Designing an antibody Fv against an Oceanirhabdus ATP-cone domain-containing protein

Target sequence: MKVLKRNGSVQDFSIDKVKTSIRNAAEDTHKPITDGDVEILSRGIERRLESLMREEITSNDIFENTLLVLMKYRFYNLAKEYREGAMDR

Starting VH and VL, each numbered sequentially along its chain: VH: QVQLLESGGKLVKPGGSLRLSCAASGFTFSDYYMIWIRQAPGKGLEWISYISFLGGIKIYADSLMGRFTISRDNAKNSLYLQMNSLRTEDTAVYYCARSIFGLFLDDDNPEYDAHWGQGTLVTVSS VL: DIVMTQSPLSLPVTPGEPASISCRSSQSLELYYGGYELEWYLQKPGQSPQLLIYLASNRASGVPDRFSGSGSGTDFTLKISRVEAEDAGVYYCMQDLEDPYTFGGGTKVEIK

A model of the two together, with the target as the first chain:
Amino acid sequence: MKVLKRNGSVQDFSIDKVKTSIRNAAEDTHKPITDGDVEILSRGIERRLESLMREEITSNDIFENTLLVLMKYRFYNLAKEYREGAMDR
Amino acid sequence: QVQLLESGGKLVKPGGSLRLSCAASGFTFSDYYMIWIRQAPGKGLEWISYISFLGGIKIYADSLMGRFTISRDNAKNSLYLQMNSLRTEDTAVYYCARSIFGLFLDDDNPEYDAHWGQGTLVTVSS
Amino acid sequence: DIVMTQSPLSLPVTPGEPASISCRSSQSLELYYGGYELEWYLQKPGQSPQLLIYLASNRASGVPDRFSGSGSGTDFTLKISRVEAEDAGVYYCMQDLEDPYTFGGGTKVEIK
Repeated sequence: MKVLKRNGSVQDFSIDKVKTSIRNAAEDTHKPITDGDVEILSRGIERRLESLMREEITSNDIFENTLLVLMKYRFYNLAKEYREGAMDR
Repeated sequence: QVQLLESGGKLVKPGGSLRLSCAASGFTFSDYYMIWIRQAPGKGLEWISYISFLGGIKIYADSLMGRFTISRDNAKNSLYLQMNSLRTEDTAVYYCARSIFGLFLDDDNPEYDAHWGQGTLVTVSS
Repeated sequence: DIVMTQSPLSLPVTPGEPASISCRSSQSLELYYGGYELEWYLQKPGQSPQLLIYLASNRASGVPDRFSGSGSGTDFTLKISRVEAEDAGVYYCMQDLEDPYTFGGGTKVEIK
């Protein structure tokens, strides 16, 4: 699975980058997130992205699907911080 | 005051097309997923579709099989449903609703709230 | 798709008496952190549906405490401890665990 960046470049999809973004956002919530939580969330995100059935996805696809998974799993504070962190990029 | 107001429902012939609109006010529209639900006369509720905050995720009930398209315009606080290849079984009141969750919720004390419009009637008949 | 089955279809109730409505899902509605992705809605005559219960057992804001939700796994119940005239309408359960979201068939509560 490839990621089309805003600048037109293409990279391999890395779930580790998504996990890093989640952990960074969690630091701003002042609530610890466990490694188990990160794994469950990242599996949910990966399943959603795979269900798109596309060889190439965008950064916005990753952002919106990550945000949806965080909210469906009731991580509302984390979802807010994840949204704020994405806006700073 | 939260308001959702559907419009565009009318009588159309089978095979026709129709676009429904939903005007939102009284809340931050872009913080919510938006939803279409329909109710055929004398029948129960049927979930149709939802659309994510930015419109990147669009999910449809299997029964629609690509005939309907959900969209939103956050600058106009508006939700849309484009209905094509209409059939008599699409006759229903169509409701606009916002998600029961939004980005302002808090983990510790979420206050879930549901807001639905009053609905707009679509009749598909020869 | 998750099938939601409600019973009874119609429930005539004398004011002041209790009422009980059943909802069953074709698969577990359990969230991985616990809880169940089940809502209860009431559609009063001529009105849009309103949220009564979320996560199977939590009352939405402004809902009287005579309403209570319970259940686990695939079996859920909405109870009204003392029915009032304003409680008349059609009650729906809905799951939002998996896409597409699905409603139960509805239970019409009639005041006798």

All structures and outcomes here are computed predictions, not experimental measurements.

1. Is there any predicted binding penalty from VL L55V with VL D99H? Yes, a penalty. The shorter V55 only grazes target R74, where leucine rested, and H99 gives up the salt bridge to target R48. Either loss could be responsible, and the starting design remains the current lead.

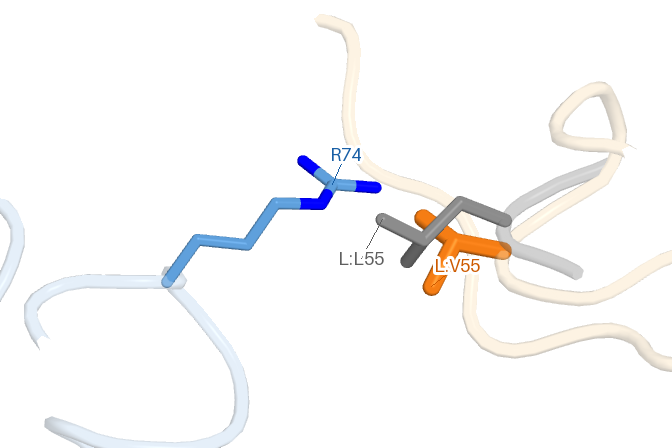
VL L55V beside target R74, with the old binder laid onto the new pose; close-ups show the old side chain gray, the new one orange and target residues blue. Throughout, dashed lines are the polar contacts of just the one model drawn; the description keeps to bonds found in a majority of the models.

2. What do VH L105V and VL Y32F do to predicted affinity? They lower it. V105 loses leucine's contact with target Y76 and the backbone hydrogen bond to target K80. F32 still lies against target I40 and Y73, but VL's salt bridges to target R74 and R48 disappear.

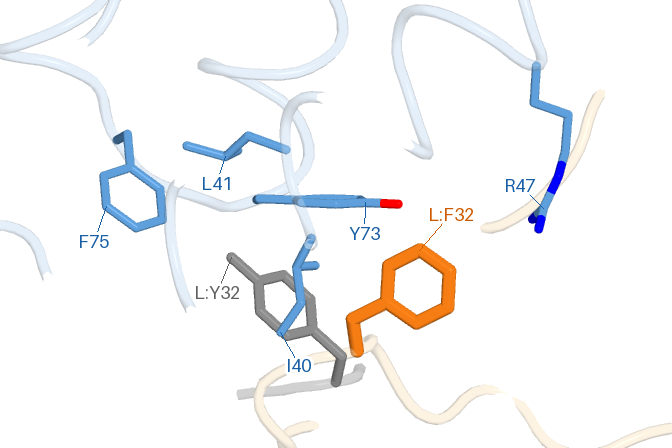
VL Y32F with target I40, Y73 and F75.

3. Do VH Y50V and VH D107E hurt or help modelled binding? They hurt. V50 loses tyrosine's light touch on target R48 and L68. E107 still hydrogen-bonds to the backbone of target Y76 and N77 and gains a salt bridge to target K31, but drops aspartate's other bonds to N77. The shorter acid may fit better, though Y50V could also be the cost.

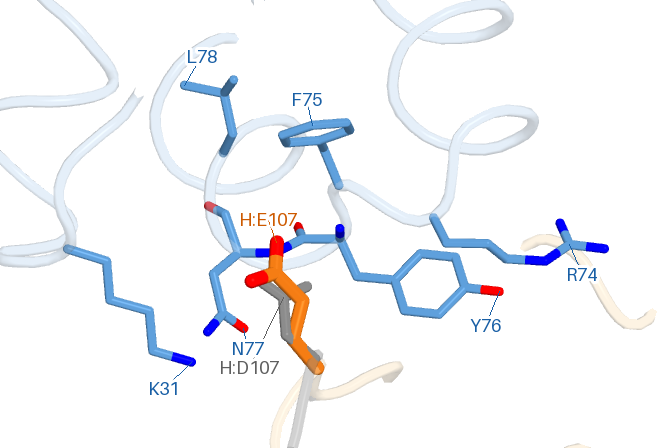
VH D107E with target K31, Y76 and N77.

4. Do VH D108Y and VL Y33F carry a predicted penalty? They do. Y108 cannot keep the salt bridge to target K31. F33 spreads over target I40, Y73 and F75 but lacks the hydroxyl that bonded to target D37. VH L105 and D107 also lose part of their hold on target Y76 and N77.

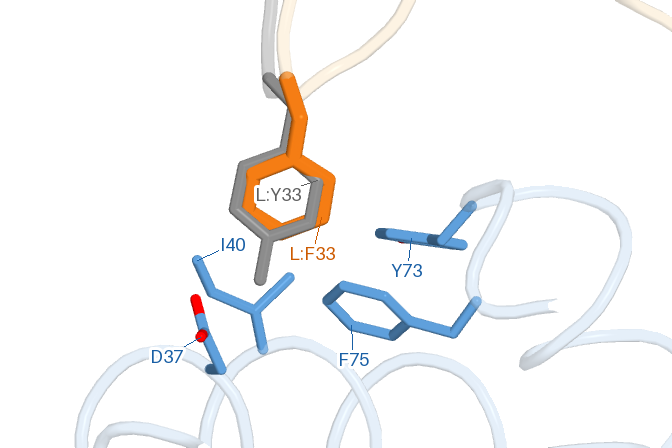
VL Y33F with target D37, I40, Y73 and F75.

5. How does computed affinity respond to VH D107G with VL D99W? It falls sharply. The complex can no longer be placed reliably, so its contacts are unknown. Glycine removes the side chain that bonded to target Y76 and N77, and tryptophan removes the charge that paired with target R48. Losing these polar anchors together is a plausible cause.

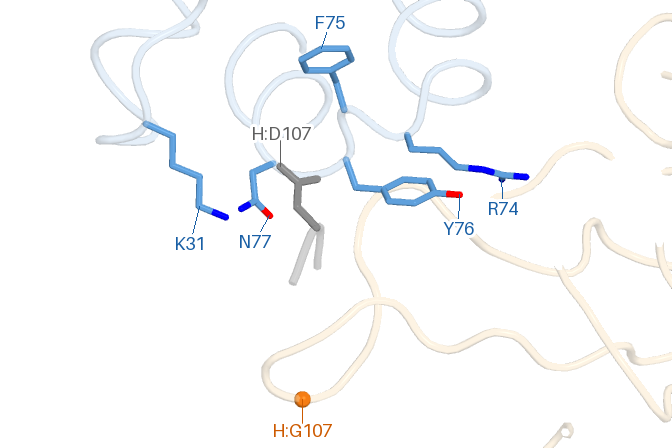
VH D107G laid onto the earlier design's pose, near target K31, Y76 and N77.

6. Are VH F101Y and VH G102T expected to hurt or help binding? They help, and this design becomes the current lead. Y101 keeps a ring against target M71 and trades contact with target Y76 for packing and a hydrogen bond at target K72. T102 only brushes M71. VH Y33 now reaches M71 too, and VL L31 meets target K72 and Y73. A snugger fit along this helix may explain the gain, though neither swap is tested alone.

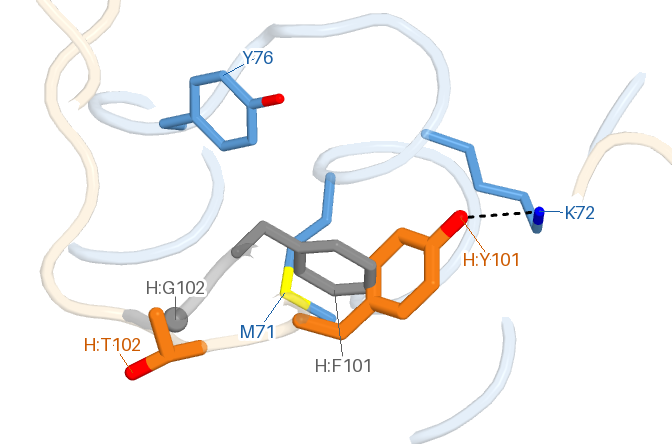
VH F101Y and G102T with target M71, K72 and Y76.

7. Is there a modelled penalty for VH F53L with VL Y36S? Essentially none, and no bonus either, so the current lead stays. L53 gives up the ring's contact with target L67 and M71 but makes a backbone hydrogen bond to target E64. S36 grazes target R74, while neighbouring VL contacts are both gained and lost. The changes may simply cancel.

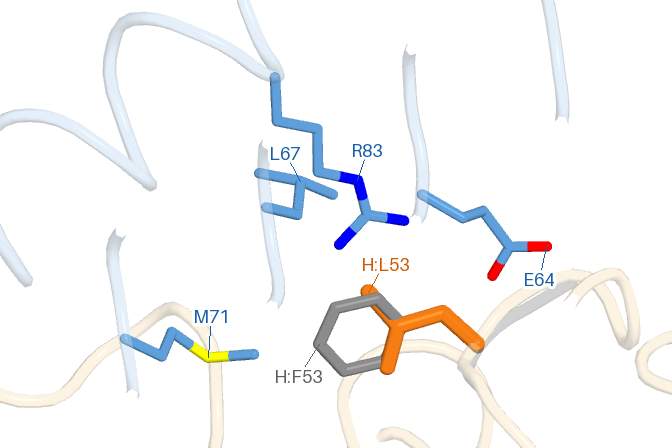
VH F53L with target E64, L67 and M71.

8. What happens to predicted affinity with VH F53M and VH I57T? It drops. M53 keeps target L67 but not M71, and the smaller, polar T57 loses isoleucine's close fit against target E64, N65 and L68. Since design 7 tolerates losing F53's ring, I57T is the likelier culprit, although the pairing prevents a firm verdict.

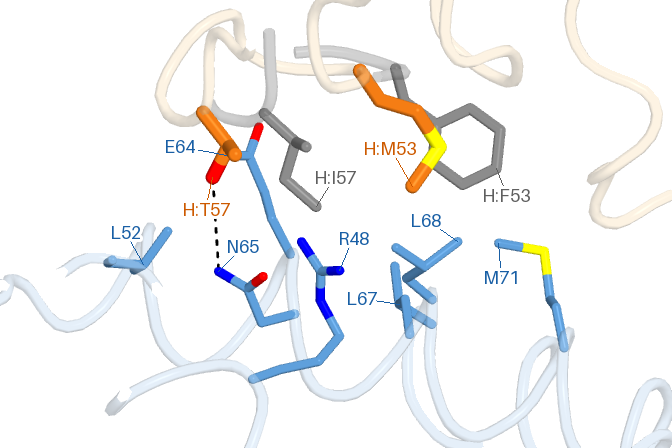
VH I57T and F53M with target E64, N65, L67, L68 and M71.

9. Do VH S30W and VH S52Y hurt or help computed binding? They hurt badly. W30 gains contact with target R83 and M87, and Y52 with target L68, but serine's hydrogen bond to target E64 is gone. VH Y101 also loses its hold on target K72. The added bulk may shift the binder away from its earlier fit.

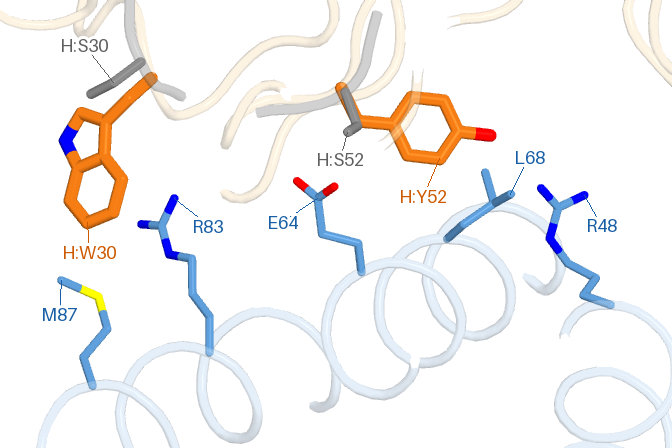
VH S52Y and S30W with target E64, L68, R83 and M87.

10. Is any binding penalty predicted for VH D108S with VL G35R? No real penalty or bonus, and neither swap is kept. S108 abandons the salt bridge to target K31, and R35 puts a positive charge beside target R74. A new salt bridge from VL E37 to target K72 may compensate. The D108 bridge, at least, looks dispensable.

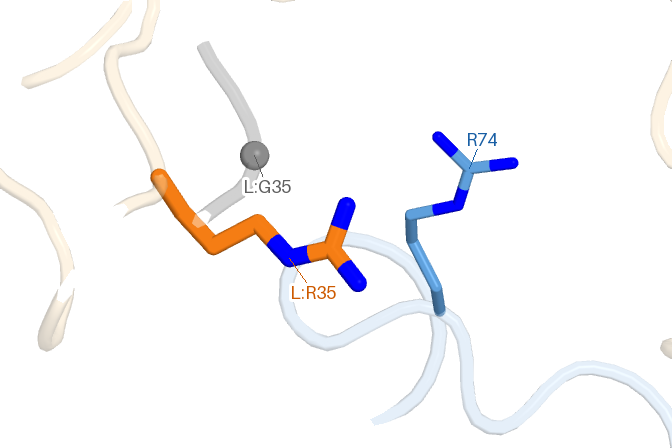
VL G35R beside target R74.

11. What do VH Y33S and VH D106R do to modelled affinity? They lower it greatly, and no dependable pose emerges. Serine removes the ring that covered target L68 and M71. D106 only skimmed target Y76 and N77, but arginine reverses its charge not far from target K80. Lost packing and repulsion are both possible causes.

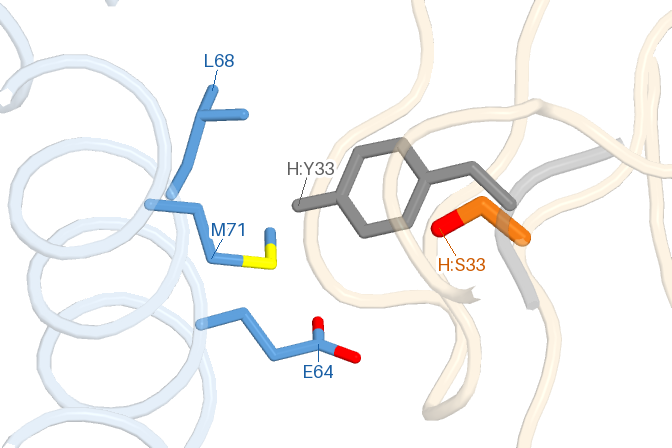
VH Y33S with target E64, L68 and M71.

12. Do VH L105A and VL Y32S hurt or help predicted binding? They hurt. A105 still meets target Y76, though with less side chain to offer. S32 loses target I40 and hardly reaches Y73. VL Y33 takes up those contacts, but VL L31 slips off target K72 and Y73. Smaller side chains probably cover these surfaces less well.

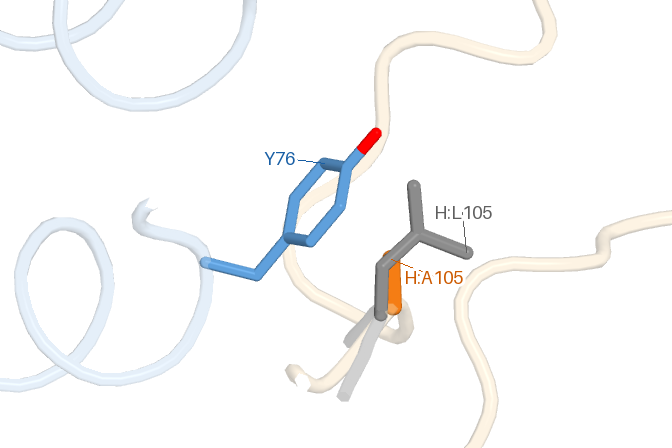
VH L105A beside target Y76.

13. Is there a computed penalty from VH L54I with VL E37H? None; it is a bonus, and this design becomes the current lead. I54 loses target F63 but keeps the packing and backbone bond at target E64. H37 trades a salt bridge to target R74 for packing against target K72 and a hydrogen bond to its backbone. VH Y101 loses its own bond to K72 but reaches target L68, and VH D106 pairs with target K80. The gain cannot be assigned to either swap.

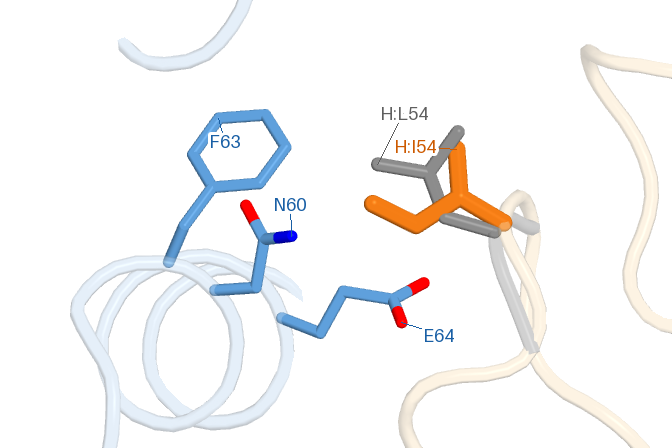
VH L54I with target N60, F63 and E64.

14. How do VH G56R and VH D108Y affect predicted affinity? They leave it about unchanged and are not carried forward. R56 keeps the backbone bond to target E64 and forms a salt bridge with target D61, but sits near the like charge of target R54. Y108 loses the bridge to target K31, and VH's bonds to target K80 go too. Gains and losses appear to balance.

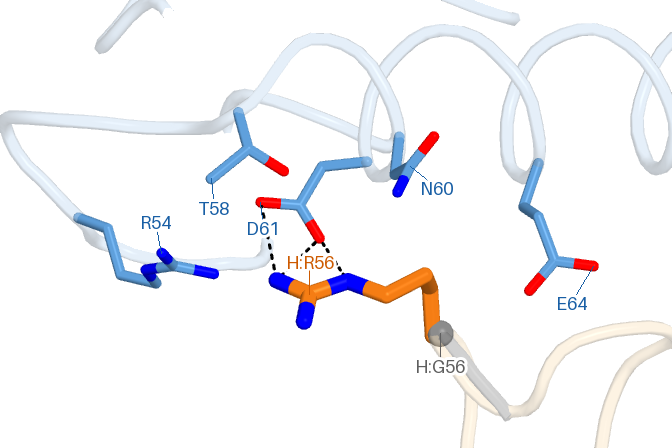
VH G56R with target R54, N60, D61 and E64.

15. Are VH G56S and VL G35I predicted to hurt or help binding? They help, giving a new current lead. S56 retains glycine's backbone bond to target E64 and adds a side-chain hydrogen bond to it. I35 nestles against target Y73 and R74, where glycine offered almost nothing, although VL Y32 loses some contacts. Unlike the arginines of designs 10 and 14, these residues add contact without bringing like charges together, which may be why the pair does better.

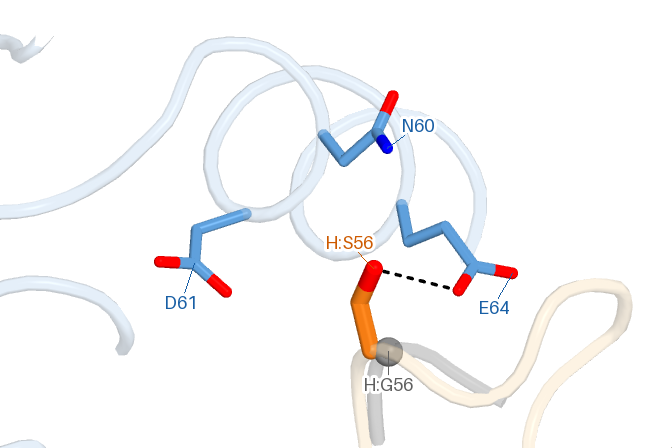
VH G56S with target N60, D61 and E64.

16. Do VH Y33K and VL L31Y bring a modelled penalty? Yes, a large one. VL Y31 meets target K72 and Y73 just as leucine did. VH K33, however, loses target M71 and scarcely reaches L68, and VH Y101 comes away from target L68, M71 and K72. Together with design 11, this suggests that the hydrophobic patch favors a ring at VH 33 over a small polar or charged side chain.

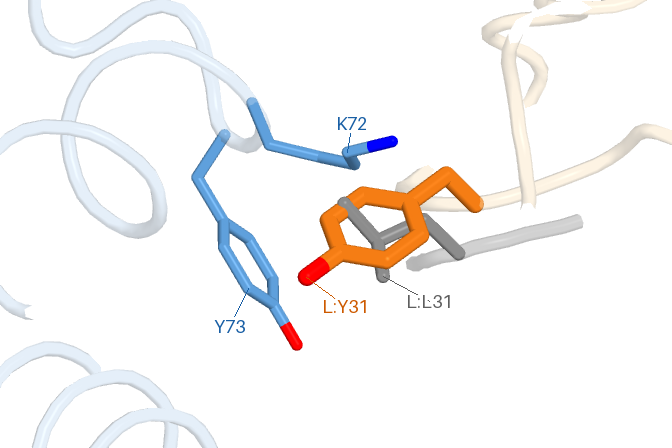
VL L31Y with target K72 and Y73.

Design 15 is the best overall, with a confidently modelled interface and far better predicted binding than the start. It carries VH L54I, G56S, F101Y and G102T, and VL G35I and E37H.

Final sequences: VH: QVQLLESGGKLVKPGGSLRLSCAASGFTFSDYYMIWIRQAPGKGLEWISYISFIGSIKIYADSLMGRFTISRDNAKNSLYLQMNSLRTEDTAVYYCARSIYTLFLDDDNPEYDAHWGQGTLVTVSS VL: DIVMTQSPLSLPVTPGEPASISCRSSQSLELYYGIYHLEWYLQKPGQSPQLLIYLASNRASGVPDRFSGSGSGTDFTLKISRVEAEDAGVYYCMQDLEDPYTFGGGTKVEIK

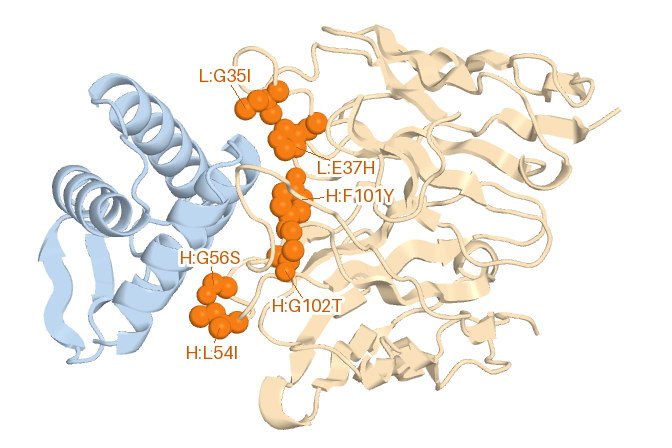
The final complex, with the target pale blue, the binder pale orange and side chains that differ from the start as orange spheres.

What does this target want from a binder? Because the swaps come in pairs, each preference is an inference. The predictions favor hydrophobic cover over target L68 and M71, supplied by tyrosines at VH 33 and 101 and isoleucine at VH 57. Target E64 suits hydrogen-bond donors: serines at VH 52 and 56 and the backbone between them. Around target K72, Y73 and R74, the favored VL residues are Y32, I35, H37 and L55. Target Y76 and N77 suit VH L105 and the short acid D107, while target R48 suits an acid at VL 99. VH 53 and 108 appear more forgiving.

The predictions argue against removing the VH Y33 ring, putting bulk at VH 30 and 52 together, shrinking the packing residues, or stripping the acids from VH 107 and VL 99. Designs that place arginine beside a target arginine show no predicted gain.